Interviewer: Which surface does this 69-residue minibinder cover on its target, a ChsH2 rubredoxin-like zinc ribbon domain-containing protein from Nitrososphaerota?

Target: MSIFEVELKKGKFVIPECLTCKDVVWPPSDYCSLCFGKVNWRKSDGIGKILEYSKKGNIFFCLAEFEKKIRIMGTLQVYSNQPEIGKKVKLDTCKVDGRNYNFTMTLV

Starting binder: QNVKRSEEYQELLTELFELVDKNGGEVKLDIKDNRWTIEVYIYDPEIEEAAKKMEELVKKLNEILKKEQ

Here is the predicted structure of the unmutated complex.
Amino acid sequence: MSIFEVELKKGKFVIPECLTCKDVVWPPSDYCSLCFGKVNWRKSDGIGKILEYSKKGNIFFCLAEFEKKIRIMGTLQVYSNQPEIGKKVKLDTCKVDGRNYNFTMTLV
Amino acid sequence: QNVKRSEEYQELLTELFELVDKNGGEVKLDIKDNRWTIEVYIYDPEIEEAAKKMEELVKKLNEILKKEQ
């Protein structure tokens, strides 16, 4: 289980940024895939934008972009504010089931 | 800037998202060769039937994206 997942379960959205390259490392890892250097795990506001969304029955699925690079697919909680491509979302929770990550988001 | 998606696209996208949510993976939407392209990374390729279906869905979605761009 990565630091990203551990912190997200605590309600903290932290992302790995390469200490050398200064770029976001995604998928999350303790090491940069380009230079093999260590990363700095920094906090982010967890605000992203919808790239794609879909609905099946009462369930919305959402692919959103965070930090201009991180793409997360999960479920979207929809009340009265309806999703549209480009609208802002906030990353809420992650549940881990074996290797599967189940992210939940809400519209901002 | 805003993209309008057909009902066929939405149905296939929903099926892909549902499979990825159930079986594990990552969905990417990036520009390749001046067009939007969907890719999927399958965490556990040993789930052969789900993986095969995800790849089939990605292919169909990309065909639609190619036509609609």

Designer: It covers several strands, where hydrophobic side chains lie among charged ones, and nearby loops. All structures and outcomes here are computed, with each effect based on a score for the predicted interface and none confirmed by experiment. Each mutant is compared with the parent, the best binder so far.

Interviewer: Take F17->R, G24->S, V27->F and D44->W. Helix residue F17 rests on target E52, Y53, F61, L63 and M73, and strand residue V27 on L63. Loop residues G24 and D44 graze target N100 and R99, respectively.

Designer: The mutant is predicted to bind more weakly, with no reliable placement. Burying arginine among hydrophobic residues is a plausible cause, though no edit is isolated.

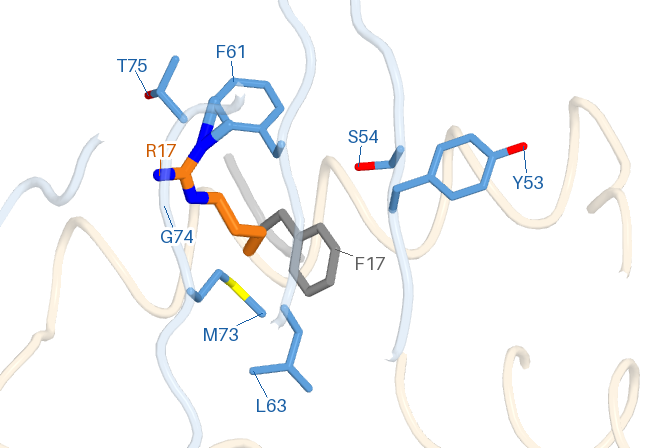
F17->R near target F61, L63 and M73, with the old side chain gray, the new one orange and target residues blue. Each close-up shows one of several predicted models, with close polar atoms joined by dashes; the text goes by what most predictions agree on, which may be fewer bonds.

Interviewer: What about D30->I with Y43->F? D30, on the first strand, forms a salt bridge with target R71, and loop residue Y43 has a backbone hydrogen bond to target R99.

Designer: Predicted affinity is lower, and the pose is uncertain. Isoleucine cannot keep the salt bridge, which may contribute.

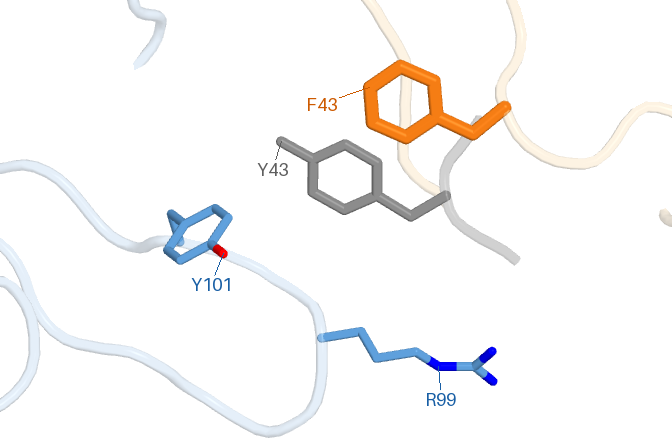
Y43->F beside target R99 and Y101.

Interviewer: And V27->I alone, where valine leans on target L63?

Designer: It is predicted to be tolerated, without clear gain, so the parent stays. Isoleucine still meets L63, as suits a similar branched side chain, and binder F17 adds target C62.

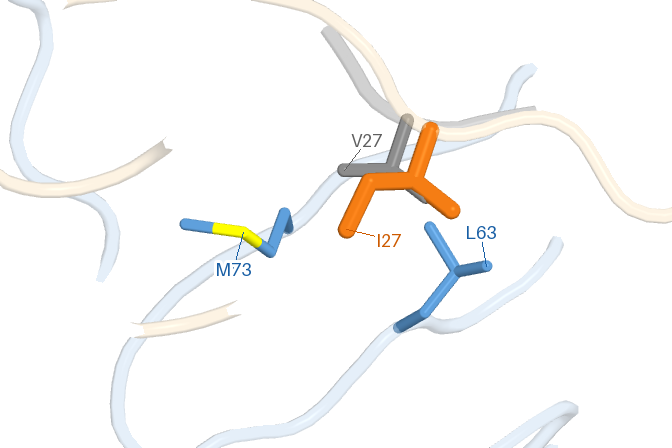
V27->I with target L63 and M73.

Interviewer: Consider N2->I, F17->W, E18->R and L29->F. N2 brushes target I85, F17 fills the hydrophobic patch, E18 pairs with target K56 and touches F61, and L29 meets target L51.

Designer: Together they are predicted to weaken binding. No dependable pose emerges, but tryptophan may crowd the patch, and arginine could repel K56.

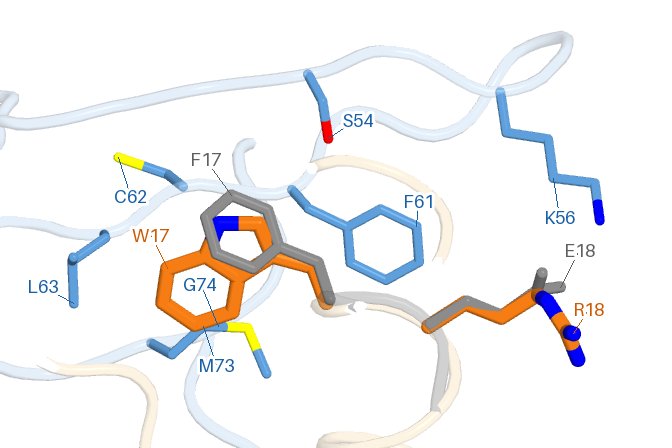
F17->W and E18->R, overlaid on the parent's pose, near target K56, F61 and M73.

Interviewer: What if F17->E and E18->V replace that same ring and that partner of target K56?

Designer: This pair is inferior by the score, and its placement is unresolved. Putting an acid against hydrophobic residues while removing a salt bridge is probably costly.

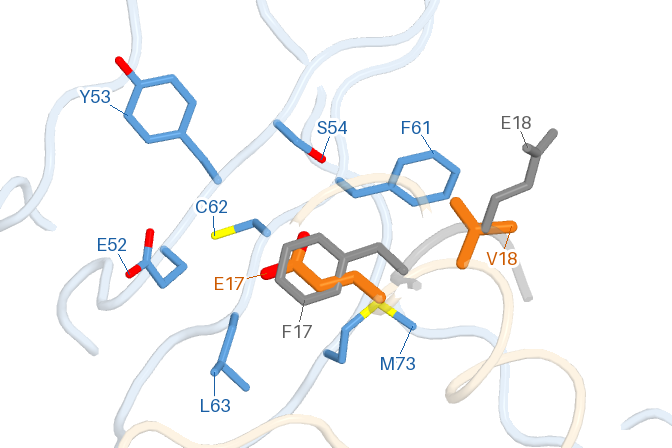
F17->E and E18->V, overlaid on the parent's pose, near target E52, F61 and L63.

Interviewer: How does T14->Y fare? This helix threonine hydrogen-bonds to target S54 and touches K56.

Designer: It is predicted to bind more tightly and becomes the parent. Tyrosine spreads over target S54, K55, K56, I59 and F61, and binder L13 reaches S54. The broader packing apparently outweighs losing binder E18's salt bridge and F17's contact with target E52.

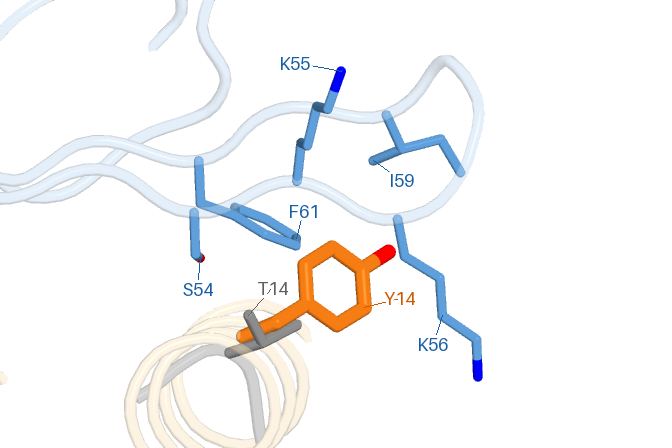
T14->Y against target S54, K55, K56, I59 and F61.

Interviewer: Now Q10->M, Y14->T, D30->I and Y43->F. Q10 grazes target Y53 and S54, Y14 has that broad footprint, D30 currently lacks a steady partner, and Y43 lies against target R99 and N100.

Designer: Predicted affinity is far lower, with no trustworthy pose. Losing the Y14 packing may compound the effect of D30->I and Y43->F, already unfavorable as a pair.

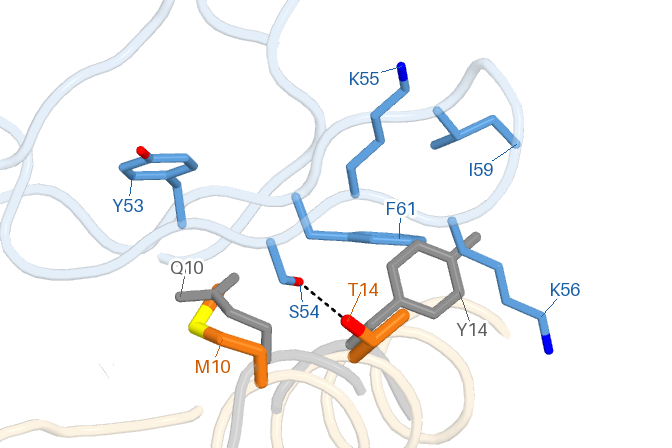
Y14->T and Q10->M near target Y53, S54 and K56.

Interviewer: What happens with D21->E, K22->L, L29->H and Y43->R? In the helix, D21 touches target F61 and hydrogen-bonds to N100 and N102, while K22 skims N100. L29 has a backbone hydrogen bond to target R71, and Y43 meets target R99 and N100.

Designer: The set is predicted to be damaging. E21 keeps F61 and a bond to N102 but loses the backbone bonds, and L22 still skims N100. H29 makes only glancing contacts and R43 no steady ones, so several small losses may add up.

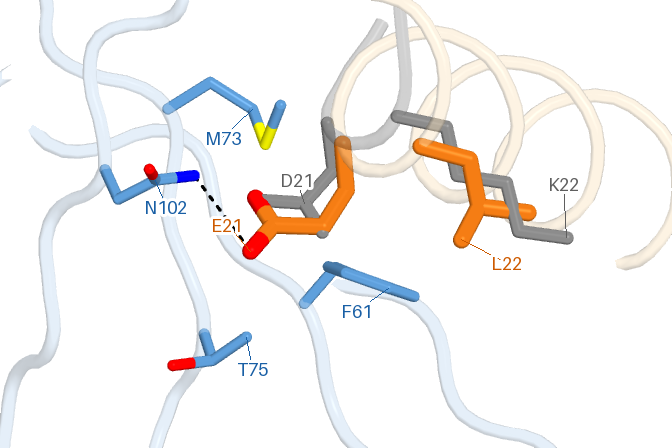
D21->E and K22->L near target F61, M73 and N102.

Interviewer: And V20->L with E26->V? Helix residue V20 sits on target M73, while loop residue E26 has no stable contact.

Designer: This mutant is superior by the score, and both edits carry forward. L20 stays on M73, V26 brushes target R99, and binder Q10 and F17 gain contacts with target S54, although binder E18, L29 and Y43 lose some. Leucine may fit against methionine more fully, but either edit could be responsible.

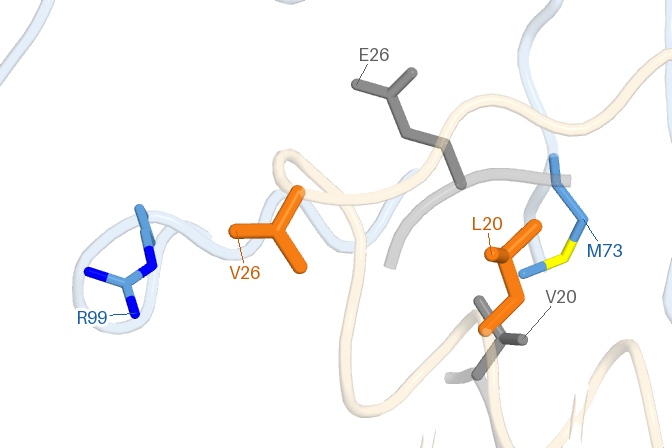
V20->L and E26->V with target M73 and R99.

Interviewer: What of the loop edits G25->V and Y43->K? G25 just reaches target R99, and Y43 now has no steady partner.

Designer: Predicted affinity is about the same, so the parent is kept. V25 settles on target Y101 and K43 stays free. Lost hydrogen bonds from binder Q10 and K22 may offset the new packing.

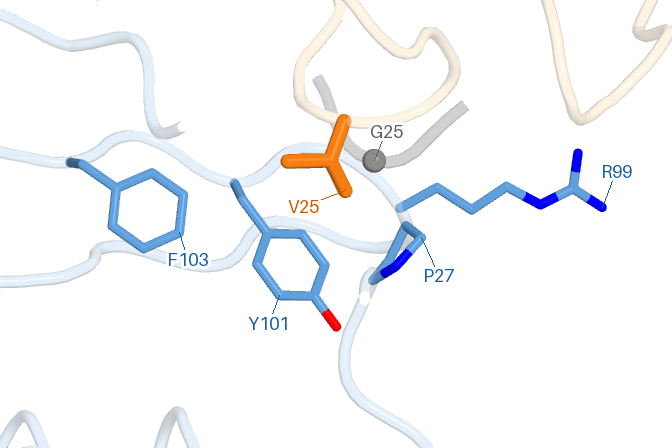
G25->V near target P27, R99 and Y101.

Interviewer: Take L13->Y, Y14->L, I31->K and W36->R. L13 meets target E52 and S54, and Y14 retains its footprint. On the binder's strands, I31 touches target L51 and E52, and W36 target E52 and L63.

Designer: It is predicted to bind much more weakly and cannot be placed reliably. Two charges replace hydrophobic strand residues, which could disturb both the interface and the binder's fold, though the helix edits may also matter.

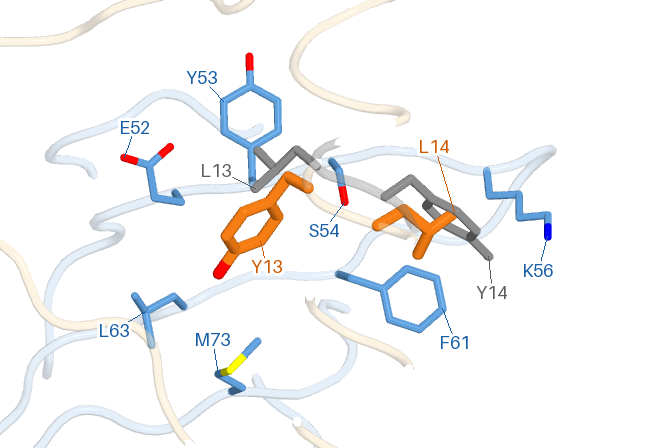
Y14->L and L13->Y near target E52, S54 and K56.

Interviewer: How about Y14->T, D21->I, V27->A and I42->V? Y14 covers target S54, K55, K56, I59 and F61, and D21 touches F61 and bonds to target N102. V27 now lacks steady contact, and I42 grazes target R99.

Designer: These are predicted to strengthen binding, giving a new parent. I21 lies against target F61, M73 and N102, with a backbone-to-backbone hydrogen bond to Y101. T14 bonds to S54 and touches K56 and F61, binder E18 regains its salt bridge, and A27 and V42 have no steady partners. Extending the hydrophobic contact through I21 may compensate for the lost tyrosine.

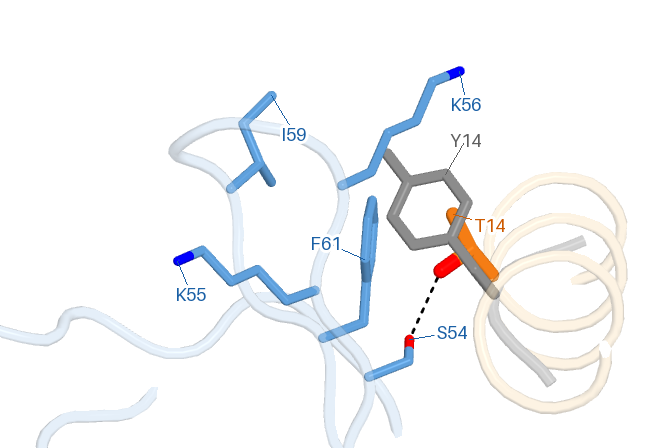
Y14->T beside target S54, K56 and F61.

Interviewer: Then I21->L with D30->N? I21 has the contacts just described, and D30 again forms its salt bridge with target R71.

Designer: The mutant is inferior by the score. L21 keeps target F61 and M73 but loses N102 and Y101, while N30 holds R71 through a neutral hydrogen bond. Either the altered branching or the missing charge could explain it.

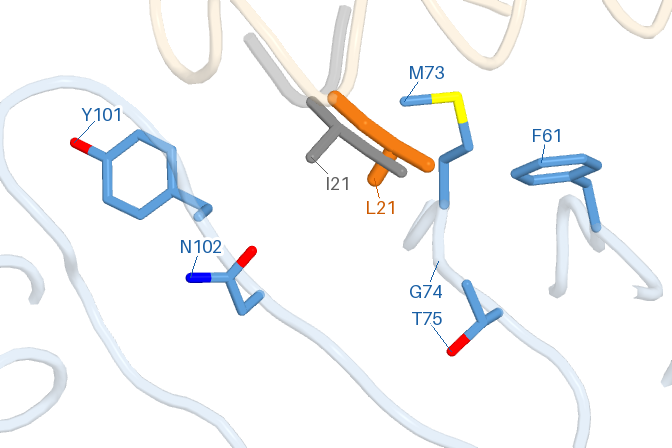
I21->L among target F61, M73, Y101 and N102.

Interviewer: What do Y9->H and E18->D do? Helix residue Y9 hydrogen-bonds to target E52, and E18 pairs with target K56 and touches F61.

Designer: They are predicted to be tolerated, with little change, and the parent stands. H9 only brushes E52, but D18 preserves both contacts, suggesting that a shorter acid suffices. Gains and losses elsewhere may balance.

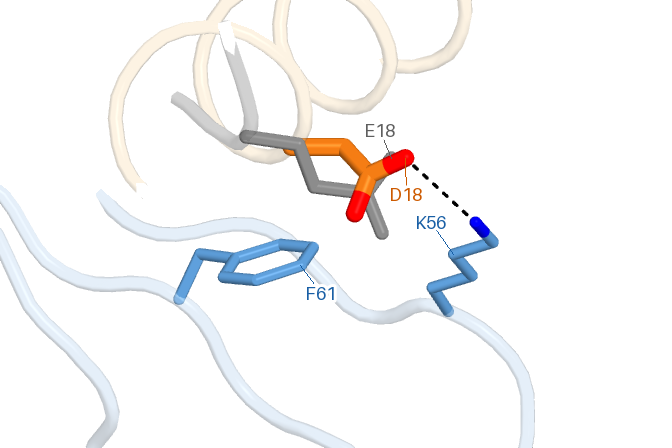
E18->D with target K56 and F61.

Interviewer: And K22->R with E46->T? K22 skims target R99 and N100, while loop residue E46 forms a salt bridge with R99.

Designer: The score is essentially level, and neither edit is kept. R22 remains peripheral, and T46 gives up the bridge, which perhaps contributes little.

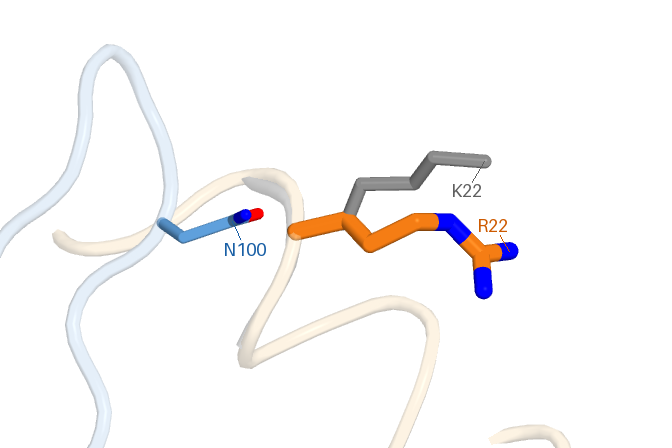
K22->R beside target N100.

Interviewer: Consider E18->F, I21->T, D30->N and I47->L. E18 and D30 pair with target K56 and R71, I21 covers target F61, M73 and N102, and I47 grazes target R99.

Designer: This combination is predicted to be severely damaging. T21 retains only F61 and M73, F18 and N30 make faint contact, and L47 has no steady partner. Losing both salt bridges, along with backbone bonds to target Y101 and R99, probably accounts for much of it.

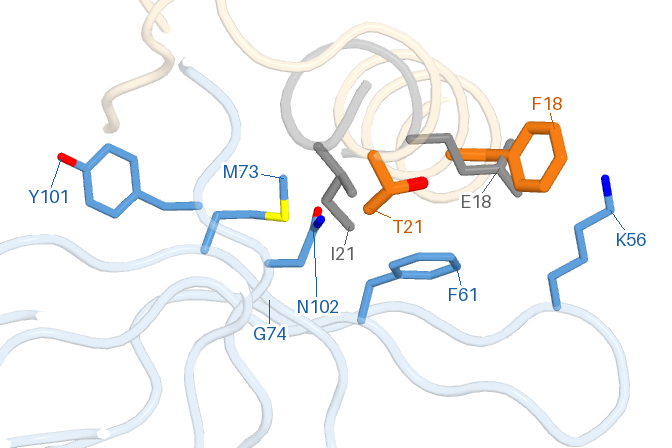
I21->T and E18->F near target K56, F61 and M73.

Interviewer: What about V3->S, Y9->K, F17->Y and D30->A? V3 brushes target Y53 and I85, Y9 bonds to target E52, F17 occupies the hydrophobic patch, and D30 pairs with target R71.

Designer: They are predicted to weaken binding greatly, leaving the pose uncertain. A buried hydroxyl at position 17 and a missing salt bridge are plausible causes.

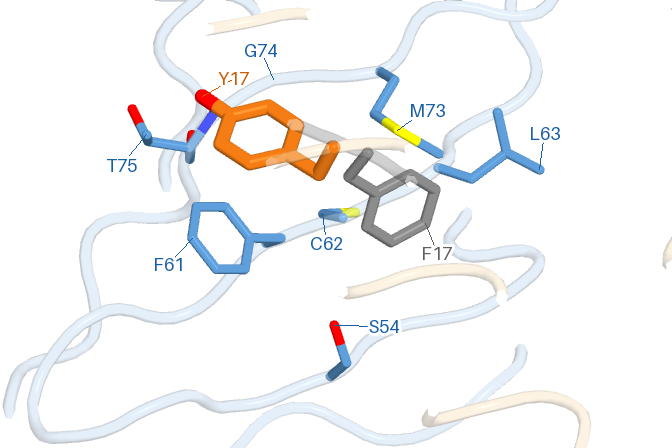
F17->Y among target F61, C62, L63 and M73.

Interviewer: And Y9->R, Q10->M, N23->K and E46->D? Y9 holds target E52, and Q10 touches target S54 and bonds to the K55 backbone. N23 skims target R99, the partner of binder E46.

Designer: The mutant is far inferior by the score. Without a reliable pose the cause is unclear, although methionine cannot make glutamine's side-chain hydrogen bond.

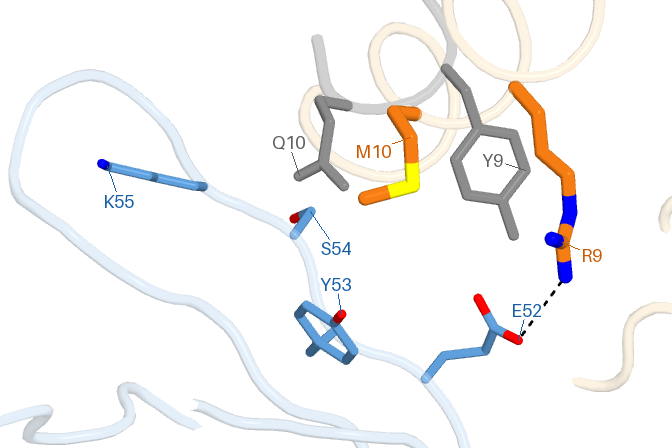
Q10->M and Y9->R near target E52, S54 and K55.

Interviewer: What does E46->Q do alone, replacing the acid paired with target R99?

Designer: Predicted affinity hardly moves, and the parent stays. Q46 only grazes R99, again suggesting that this bridge is dispensable.

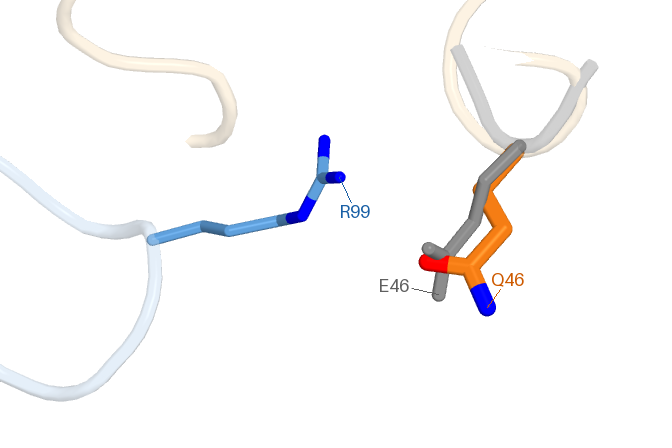
E46->Q beside target R99.

Interviewer: Which design is best overall?

Designer: The one carrying V20->L, D21->I, E26->V, V27->A and I42->V, with position 14 back to threonine. It is far superior to the start by the score, and its interface is confidently predicted.

Final binder: QNVKRSEEYQELLTELFELLIKNGGVAKLDIKDNRWTIEVYVYDPEIEEAAKKMEELVKKLNEILKKEQ

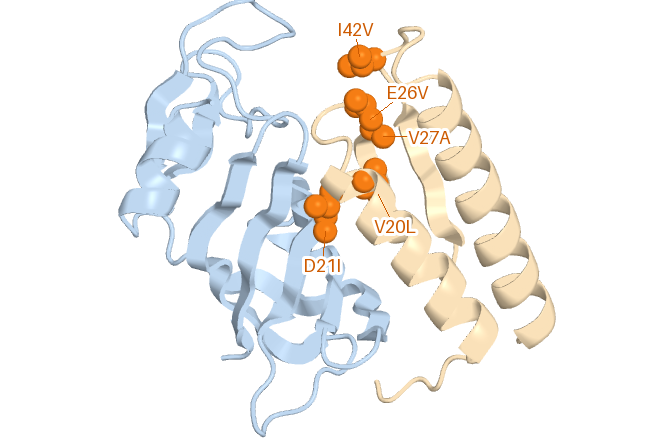
The final complex, with the target pale blue, the binder pale orange and side chains that differ from the start as orange spheres.

Interviewer: So what does this target want from a binder?

Designer: The predictions favor a helix laying hydrophobic side chains over target F61, L63 and M73: phenylalanine at 17, leucine at 20 and isoleucine at 21. Around them, they favor acids at binder 18 and 30 facing target K56 and R71, and Q10 and T14 hydrogen-bonding along target S54 and K55, with tyrosine also suiting position 14 in an earlier parent. Binder R5, Y9, L13 and W36 surround target E52, while the acid at binder 46 appears optional.

They argue against replacing F17, putting charges at binder I31 and W36, or removing the acids at 18 and 30. Every mutant doing so is predicted to bind more weakly, though each carries other edits, so the individual costs remain inferred.